Substitutions in a minibinder against phosphoribosylformylglycinamidine cyclo-ligase

The target was a phosphoribosylformylglycinamidine cyclo-ligase, an enzyme of purine biosynthesis, from a marine sediment metagenome; the sequence used may represent one domain. The site comprised a long, largely hydrophobic β-strand, the charged segment preceding it, and neighbouring helices and loops.

Target sequence: MPDMYRKDDIDVAGFAVGIIEKSAIINSSLVNEGDIIAGIPSSGVHSNGFSLVRKIIKDKKLDLQKKYDWAGGKSLGDLLLTPTKLYFKIIDRMIKNKVEIHGISHITGGGFYENINRIIPGNMNASISKGSWKIPAIFKFLQDLGNIDRDEMFRVFNMGIGMVIITSPGGFDKARNIAGELGEDIYNIGTVTRGNGKVIIEES

Starting 70-residue minibinder: REYYVYAEVLFFDRRTKFFDVVSMFIDIKGDELTIIEASNEELAEILKEVHGDVLEQIKEIGKAKIAEAN

Modelled complex:
Amino acid sequence: MPDMYRKDDIDVAGFAVGIIEKSAIINSSLVNEGDIIAGIPSSGVHSNGFSLVRKIIKDKKLDLQKKYDWAGGKSLGDLLLTPTKLYFKIIDRMIKNKVEIHGISHITGGGFYENINRIIPGNMNASISKGSWKIPAIFKFLQDLGNIDRDEMFRVFNMGIGMVIITSPGGFDKARNIAGELGEDIYNIGTVTRGNGKVIIEES
Amino acid sequence: REYYVYAEVLFFDRRTKFFDVVSMFIDIKGDELTIIEASNEELAEILKEVHGDVLEQIKEIGKAKIAEAN
């Protein structure tokens, strides 16, 4: 749903500002073999893949008000309007506690493949274990209705991970403790391996 | 050391009565602000088009934080 928002009706209620070293965002030189790939959950679809979502809704004539048991009694409309996940607190706390952030990226357009590829060196792979986090049921629902193959789902949608952080194993332990203190989830979703710049998503 | 600004902006939609947010990594070069990455591209665009005054505040706060860190 591009046009999810009407510009004239959107107010800014507040904002928070911090800083982060550029090497954590674009420069892959800090990434080491054996680093942990940590995933912070998305709240849902966020804003990516809505042209495909709209196509499915139109083609299948979906009622956005219909409620589903798999959605905990929520409608598809309710799920699609779920606010984008907040990342500032956990990131700011990680930086202040000197968690070793070797790479960080939002999972936006291009999904896992493009967004993770940008933060790993050309001589390494990101080995992602699909079974290591809970993919929200909305994605299975959309996949089935759209008859969308798995790799395309991971290219178009965030698949339940809104932000990826690459850190040392000790850094992940710290990040997990920080997430726990904040009441947030963070998952070990994979590892950095020797390779040729590929993002590999394994079914295990 | 070189820094990006990261910022989180909370929005209220008067039509739907829902809140939403965008998280952004921002490059500041001199007086120019470039959004490098955003968790919600549509909200980032609205911020640029309609709430440029907020982006100016984020830029000035970000510049101050970078100066403090260096």
């Amino acid at each position: 749903m591009p046009d999810m928002y009407r510009k004239d009706d959107i107010d800014v209620a507040g904002f928070a500002v911090g800083i982060i070293e550029k090497s954590a965002i674009i420069n892959s030189s800090l990434v080491n073999e054996g680093d942990i790939i940590a995933g912070i959950p998305s709240s849902g679809v966020h804003s990516n893949g809505f042209s495909l979502v709209r196509k499915i809704i139109k083609d299948k004539k979906l009622d956005l008000q219909k409620k589903y048991d798999w959605a905990g009694g929520k409608s598809l409309g309710d799920l699609l309007l779920t606010p984008t996940k907040l990342y500032f607190k956990i990131i700011d706390r990680m930086i202040k506690n000197k968690v070793e952030i070797h790479g960080i990226s939002h999972i936006t357009g291009g999904g896992f493949y493009e967004n993770i590829n940008r933060i790993i060196p050309g001589n390494m792979n990101a080995s992602i274990s699909k079974g290591s986090w809970k993919i929200p049921a909305i994605f299975k629902f959309l996949q089935d209705l759209g008859n969308i193959d798995r790799d395309e789902m991971f290219r178009v949608f965030n698949m339940g991970i809104g932000m990826v952080i690459i850190t040392s194993p000790g850094g992940f332990d710290k990040a997990r403790n920080i997430a726990g203190e904040l009441g947030e989830d963070i998952y070990n979703i994979g590892t950095v391996t020797r390779g040729n710049g590929k993002v590999i998503i394994e079914e295990s | 050391r070189e820094y990006y600004v990261y910022a989180e902006v909370l929005f209220f939609d008067r039509r739907t009565k829902f809140f939403d947010v965008v998280s952004m990594f921002i490059d500041i070069k001199g007086d120019e602000l470039t959004i490098i990455e955003a968790s919600n591209e549509e909200l980032a665009e609205i911020l640029k088009e309609v709430h440029g005054d907020v982006l100016e505040q984020i830029k000035e706060i970000g510049k101050a934080k970078i100066a403090e860190a260096n």

All structures and effects on binding were computed, and none was measured experimentally. In the starting complex, the binder's first strand paired with the target strand running from Ile10 to Glu21, and its second helix covered that strand's nonpolar side chains. Each variant was compared with its parent, the best design at that point.

The first variant combined R1Y and R15N, both in binder loops. Arg1 had formed a salt bridge with target Glu21, while Arg15 had hydrogen-bonded to the backbone of target Met4 and lain against Asp9 and the like-charged Arg6. Predicted affinity was essentially unchanged, and the parent was kept. Tyr1 only grazed target Glu21, and Asn15 retained just the Asp9 contact. Relief of charge repulsion may have offset the lost bonds.

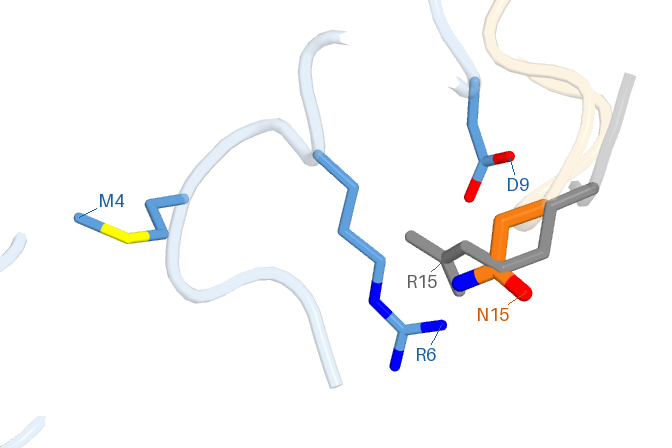
R15N is shown with the old side chain in gray, the new one in orange, and target Met4, Arg6 and Asp9 in blue. Only one of the repeated predictions is pictured each time, with dashes for its possible hydrogen bonds; only those that persist from model to model count as bonds in the text.

I58L altered a second-helix residue that had rested on target Phe15 and Val17. The substitution was predicted to be tolerated, without benefit, and was not adopted. Leu58 contacted Phe15 but not Val17, and binder Lys65 lost contact with target Ile19, suggesting some latitude in how this helix packed.

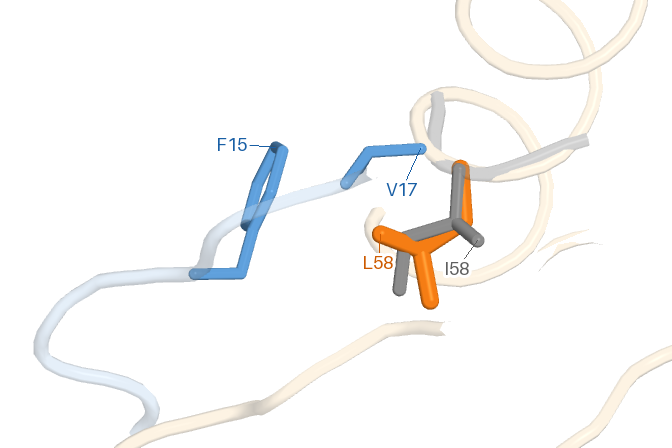
I58L is shown beside target Phe15 and Val17.

Y6L was introduced together with N40Q. Tyr6, in the first strand, had packed against target Phe88 and Ile91; the loop residue Asn40 had hydrogen-bonded to target Tyr5 and Thr84 and touched Ser47. This variant was expected to be a weaker binder. Leu6 preserved the backbone bond to target Gly18 but no longer reached Ile91, and Gln40 made neither of the asparagine's hydrogen bonds. Either reduced hydrophobic coverage or the disturbed polar contacts could have been responsible.

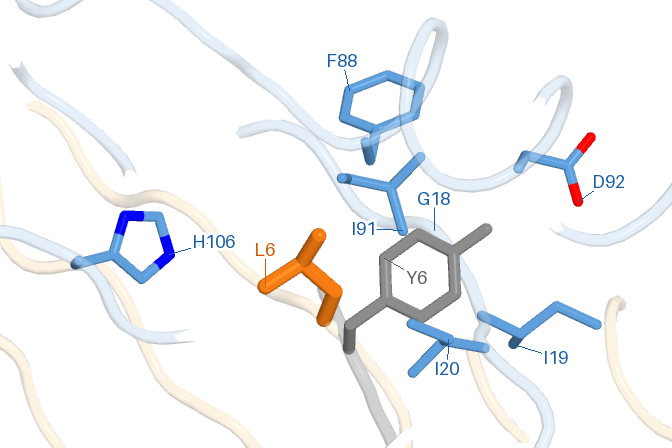
Y6L is shown among target residues including Gly18, Phe88 and Ile91.

Y4L and K65L changed the first strand and second helix, respectively. Tyr4 had lain against target Lys22, Ile25 and Ile26, and Lys65 against target Val17 and Ile19. Predicted affinity was higher, and this variant became the parent. Leu4 kept the tyrosine's partners, while Leu65 added target Gly18 to those of the lysine. An uncharged side chain plausibly suited that nonpolar stretch of strand, although this comparison alone could not apportion the gain.

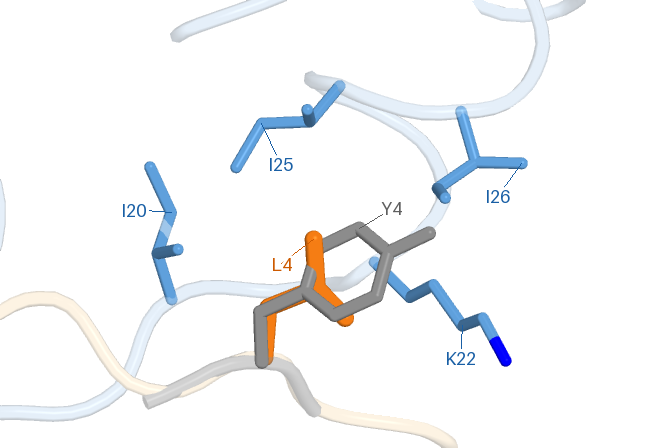
Y4L is shown with target Ile20, Lys22, Ile25 and Ile26.

The next variant carried D20E and V50S. Asp20, in the second strand, had hydrogen-bonded to target Tyr5 and the Thr84 backbone and contacted Pro83; Val50, in the first helix, had leaned on target Lys7. By the model, the variant was less likely to bind. Glu20 retained only packing against Tyr5, and Ser50 scarcely reached Lys7. The longer acid may have misplaced its carboxylate, and serine offered less surface to the lysine's aliphatic stem.

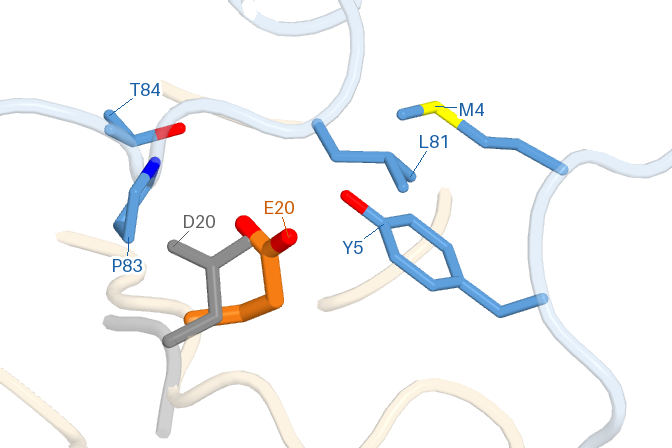
D20E is shown with target Met4, Tyr5, Leu81, Pro83 and Thr84.

R1G removed the binder's N-terminal side chain, which had packed and paired its charge with target Glu21. No appreciable change in affinity was predicted, and the parent was retained. Gly1 had no persistent target contact, so the salt bridge probably contributed little, as is common at flexible chain ends.

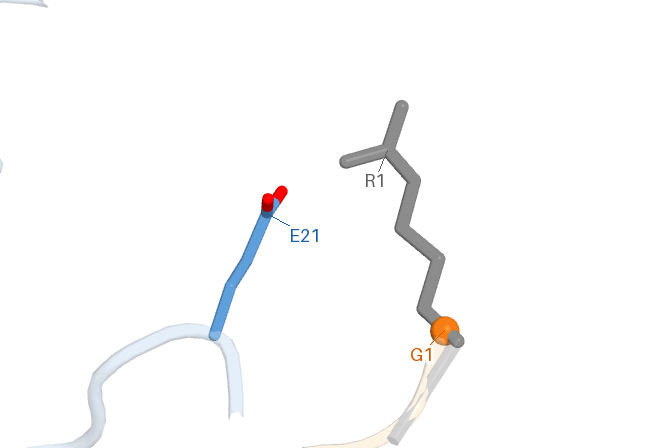
R1G is shown next to target Glu21.

E8D was paired with E42K. Glu8, in the first strand, had contacted target Leu86 and Phe88 and hydrogen-bonded to the backbone of Tyr87 and Phe88. Glu42, in the first helix, had bonded to the backbone of target Asp3 and Met4, close to the Asp3 charge. The pair was expected to reduce affinity. Asp8 lost the bond to Tyr87, probably for lack of reach, and Lys42 kept only a contact with target Tyr5. These losses may have outweighed any relief of repulsion.

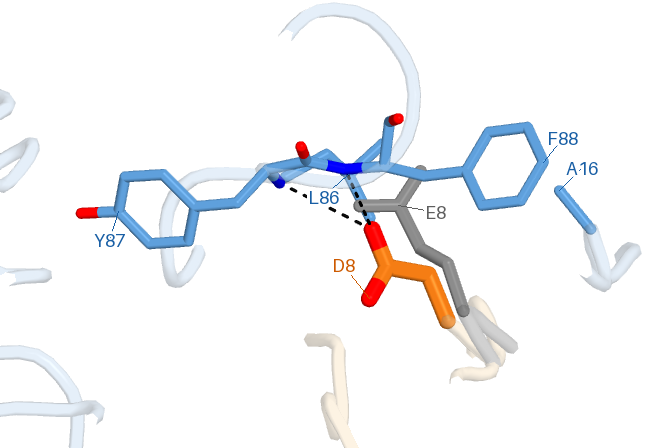
E8D is shown with target Ala16, Leu86, Tyr87 and Phe88.

L4Y restored the original tyrosine where leucine had contacted target Lys22, Ile25 and Ile26. Predicted affinity was lower, so leucine stayed. Tyr4 had the same partners and the same backbone bond to target Ile20, leaving the difference unexplained by contacts. This single substitution did, however, indicate that Y4L had contributed to the earlier predicted gain.

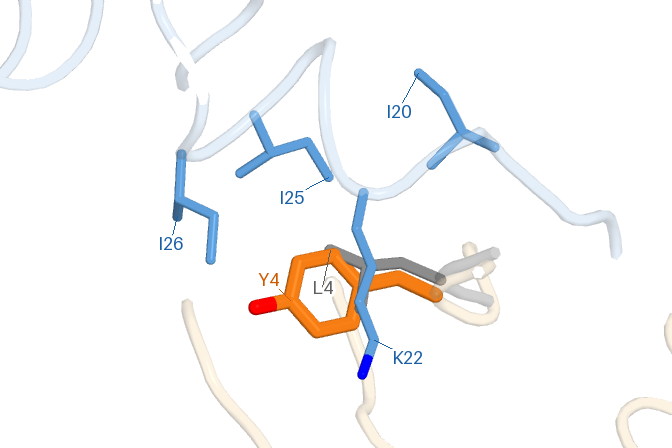
L4Y is shown with target Ile20, Lys22, Ile25 and Ile26.

R1K and Y6R were then combined. Arg1 had paired with target Glu21, and in this parent Tyr6 had lain among target Gly18, Ile19, Ile20, Phe88, Ile91 and Ile95 while hydrogen-bonding to Asp92. The combination was predicted to be damaging. Lys1 preserved its salt bridge, and Arg6 kept most of the packing while gaining a salt bridge to target Asp92 and a bond to the Phe88 backbone. Since position 1 had tolerated even glycine, the likelier cause was the cost of placing a charge in largely hydrophobic surroundings.

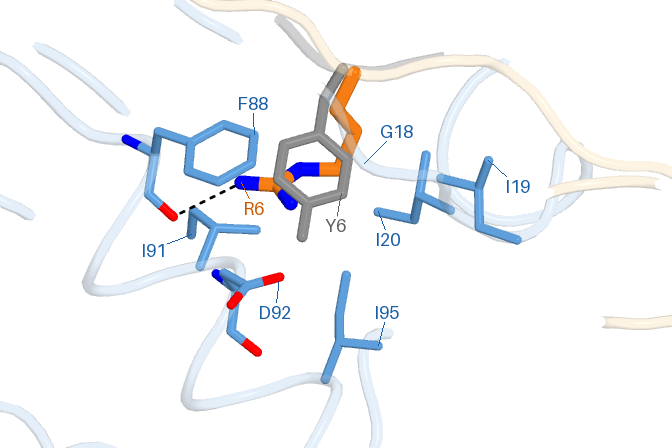
Y6R is shown among target residues including Ile20, Phe88, Ile91, Asp92 and Ile95.

E37I and N40S altered the third strand and the following loop. Glu37 had hydrogen-bonded to target Ser105 and His106 and formed a salt bridge with Arg118; Asn40 had engaged target Ser47 and Thr84. A weaker binder was predicted. Ile37 merely brushed target Ile25, Ser40 had no lasting contact, and binder Phe25 lost its packing with target His106. Isoleucine cannot replace a carboxylate's polar bonds, which offered a likely explanation, although shortening residue 40 may also have mattered.

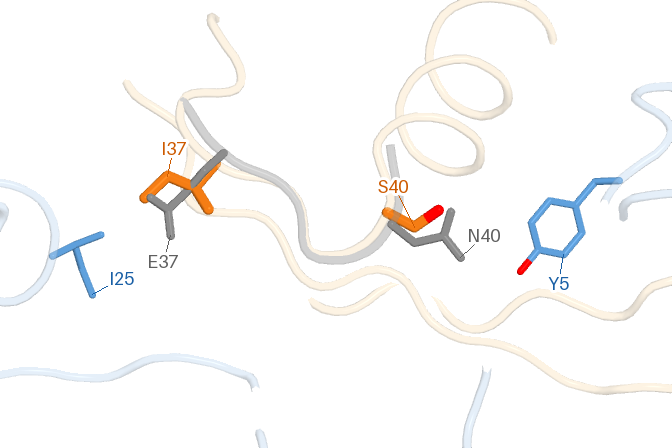
E37I and N40S are shown with target Tyr5 and Ile25, with the old binder superimposed on the new pose.

L10F enlarged a first-strand residue that had contacted target Ala13 and made backbone bonds with Ala13 and Gly14. Predicted affinity stayed about level, and the substitution was not carried forward. Phe10 packed against target Gly14 and Leu86 instead, with strand pairing intact, so one nonpolar contact had apparently been traded for another of similar value.

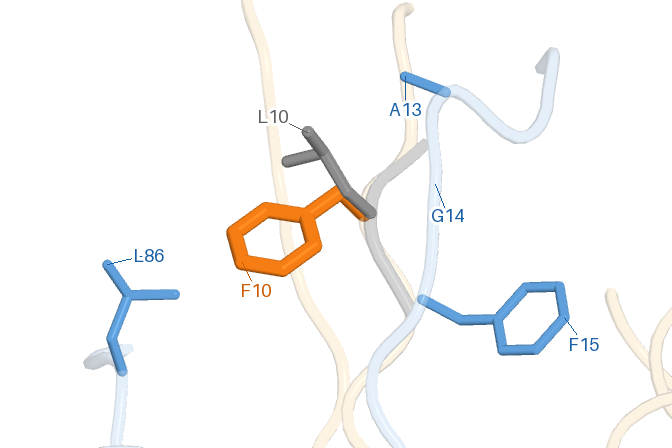
L10F is shown with target Ala13, Gly14, Phe15 and Leu86.

H51N was tested with G62T. The loop residue His51 had bonded to the backbone of target Ile10 and rested on Asp11 and Val12, whereas Gly62, in the second helix, had been marginally in contact with target Val17 and Ile19. The model rated this variant less likely to bind. Asn51 kept only a glancing contact with Val12, and Thr62 gained nothing. Binder Val9, Phe11 and Asp13 also lost contacts with the target strand, suggesting that removing the histidine or adding bulk to the helix had loosened the packing.

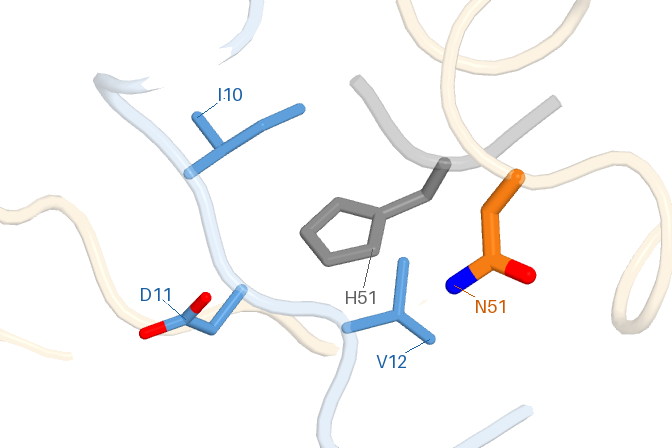
H51N is shown with target Ile10, Asp11 and Val12.

Another variant combined L4M and F18R. Leu4 had contacted target Lys22, Ile25 and Ile26, while Phe18, in the second strand, had no stable target partner in this parent. The pair was expected to enhance affinity, and the variant became the parent. Met4 kept the same neighbours, and Arg18 lightly touched target Asp78 and Leu81. A more adaptable fit by methionine or attraction between arginine and aspartate might have helped, but neither substitution was isolated.

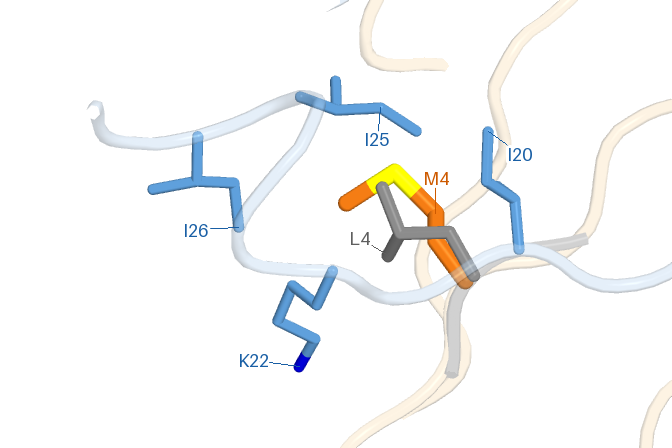
L4M is shown with target Ile20, Lys22, Ile25 and Ile26.

M4Y was accompanied by E37D. Met4 had occupied the patch at target Lys22, Ile25 and Ile26, and Glu37 had engaged target Ser105, His106 and Arg118. The substitutions were predicted to be tolerated but gave no advantage, and the parent stood. Tyr4 covered the same patch, while Asp37 lost Ser105 but held His106 and Arg118, suggesting that the shorter acid preserved the important interactions. Any cost of tyrosine was either small here or offset by E37D.

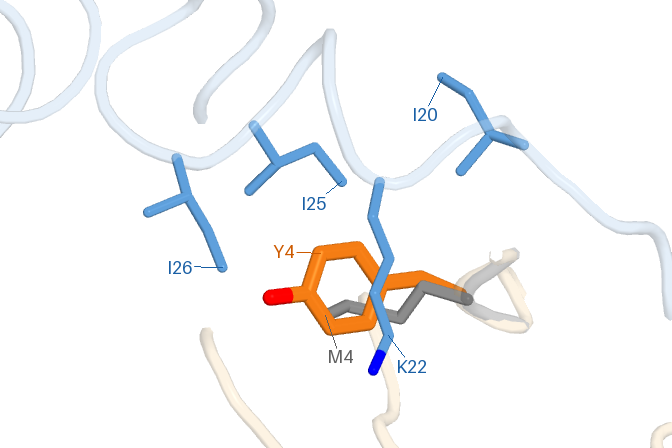
M4Y is shown with target Ile20, Lys22, Ile25 and Ile26.

R1I and E8L replaced charged residues with aliphatic ones. Arg1 had paired with target Glu21, and Glu8 had bonded to the backbone of target Tyr87 and Phe88. Predicted affinity was far lower. Both new residues still packed against the target, but the salt bridge and those hydrogen bonds were gone. Given the tolerance of position 1, E8L was the probable cause: leucine could cover the target's backbone amides without satisfying them.

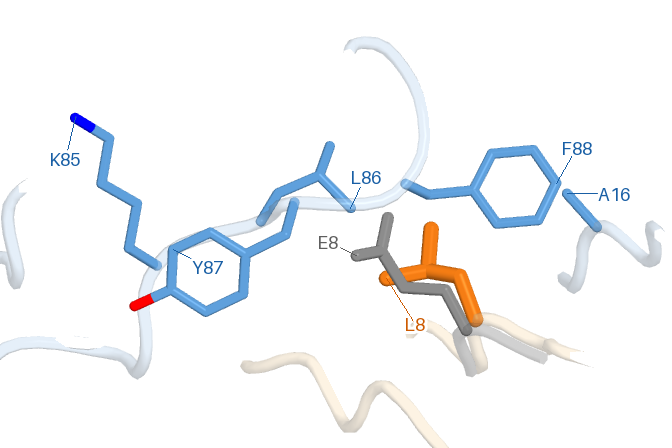
E8L is shown with target Ala16, Lys85, Leu86, Tyr87 and Phe88.

F12Y and V21W enlarged residues in the first and second strands. Phe12 had made only a backbone bond with target Asp11, and Val21 had sat against target Thr84 and Leu86. Together they were expected to reduce affinity. Tyr12 kept the backbone bond, whereas Trp21 lost Thr84, and binder Asp20 no longer packed against target Tyr5. The indole may have been too bulky for the space, though F12Y could not be excluded.

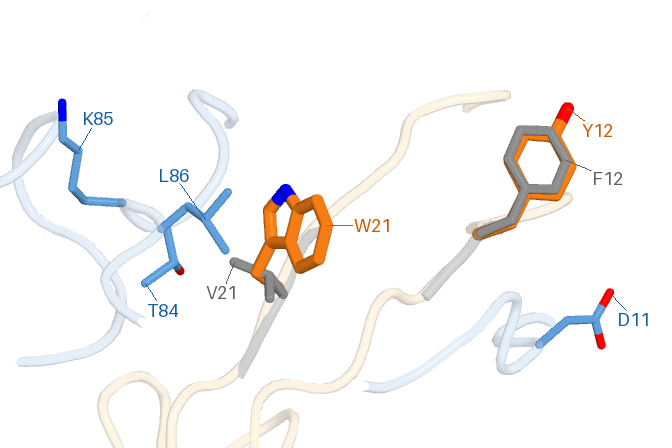
V21W and F12Y are shown with target Asp11, Thr84, Lys85 and Leu86.

F25L was combined with E49L. Phe25, in the second strand, had nestled against target Ile25, Ile104 and His106, and Glu49, in the first helix, had formed a salt bridge with target Lys7. The variant was expected to be a much weaker binder. Leu25 reached only target Ile25, and Leu49 made only slight contact with target Met4. Binder Asp20 also exchanged target Tyr5 and Pro83 for Ser47. Loss of the aromatic packing, the salt bridge or both may thus have shifted the wider interface.

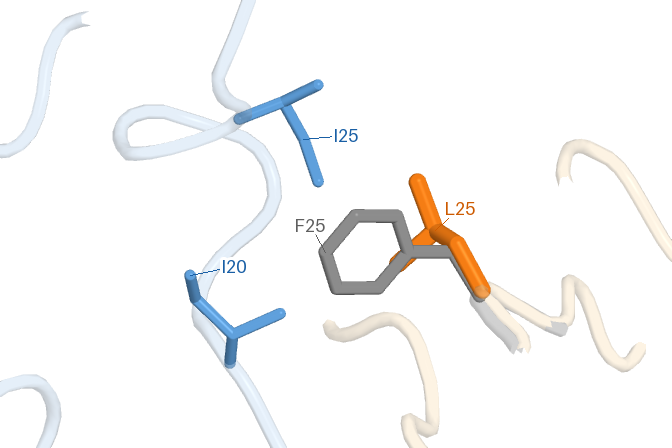
F25L is shown with target Ile20 and Ile25, with the old binder superimposed on the new pose.

V22A shortened a second-strand residue that had no consistent contact with the target. It was predicted to be advantageous and was adopted. Ala22 likewise made no steady contact. Elsewhere, binder Phe25 gained packing with target Ile20 and binder Glu41 a hydrogen bond to target Asn48, while some packing at target Ser105 and His106 was lost. The effect was presumably indirect, perhaps a resettling of the binder's sheet, and the contacts did not establish its cause.

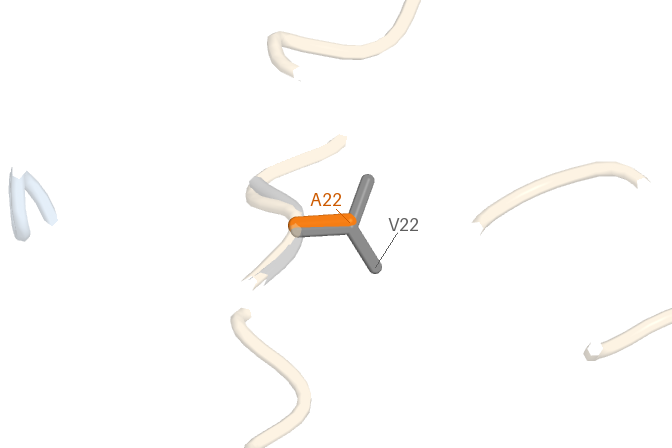
V22A is shown with no target residue close enough to be drawn.

This last variant was the best design overall. It differed from the start by Y4M, F18R, V22A and K65L, was expected to be a far stronger binder, and had a confidently predicted interface.

Final sequence: REYMVYAEVLFFDRRTKRFDVASMFIDIKGDELTIIEASNEELAEILKEVHGDVLEQIKEIGKALIAEAN

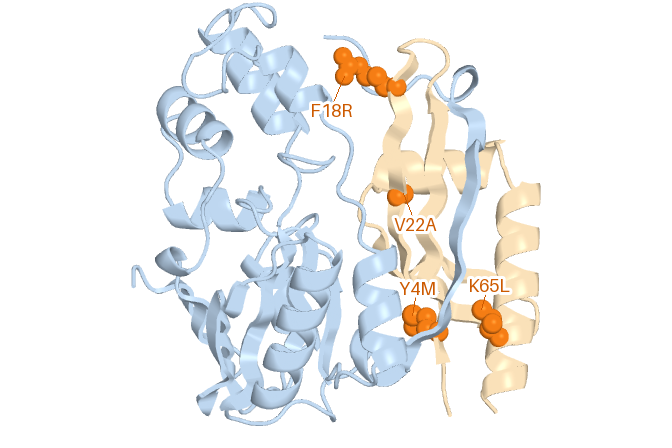
The final complex is shown with the target in pale blue, the binder in pale orange, and side chains that differ from the start as orange spheres.

Taken together, the predictions favored a binder whose first strand paired along the target's long strand, with nonpolar helix residues at 58, 61 and 65 covering target Phe15, Val17 and Ile19. They favored glutamate at binder position 8, reaching the backbone of target Tyr87 and Phe88; tyrosine at 6, against target Phe88 and Ile91; and leucine or methionine at 4, against target Ile25 and Ile26. Paired substitutions gave less direct support to an acid at 37 facing target His106 and Arg118, phenylalanine at 25 against target Ile104 and His106, and the polar contacts of binder Asp20, Asn40, Glu49 and His51. Alanine was preferred to valine at 22, and arginine at 18 was supported only alongside binder Met4.

Binder position 1 was permissive, and positions 10 and 58 each accepted another hydrophobic residue. The predictions argued against replacing bonded acids with aliphatic residues, shortening Glu8, lengthening Asp20, shrinking the aromatics at 6 and 25, placing a charge at 6, or adding a large ring at 21.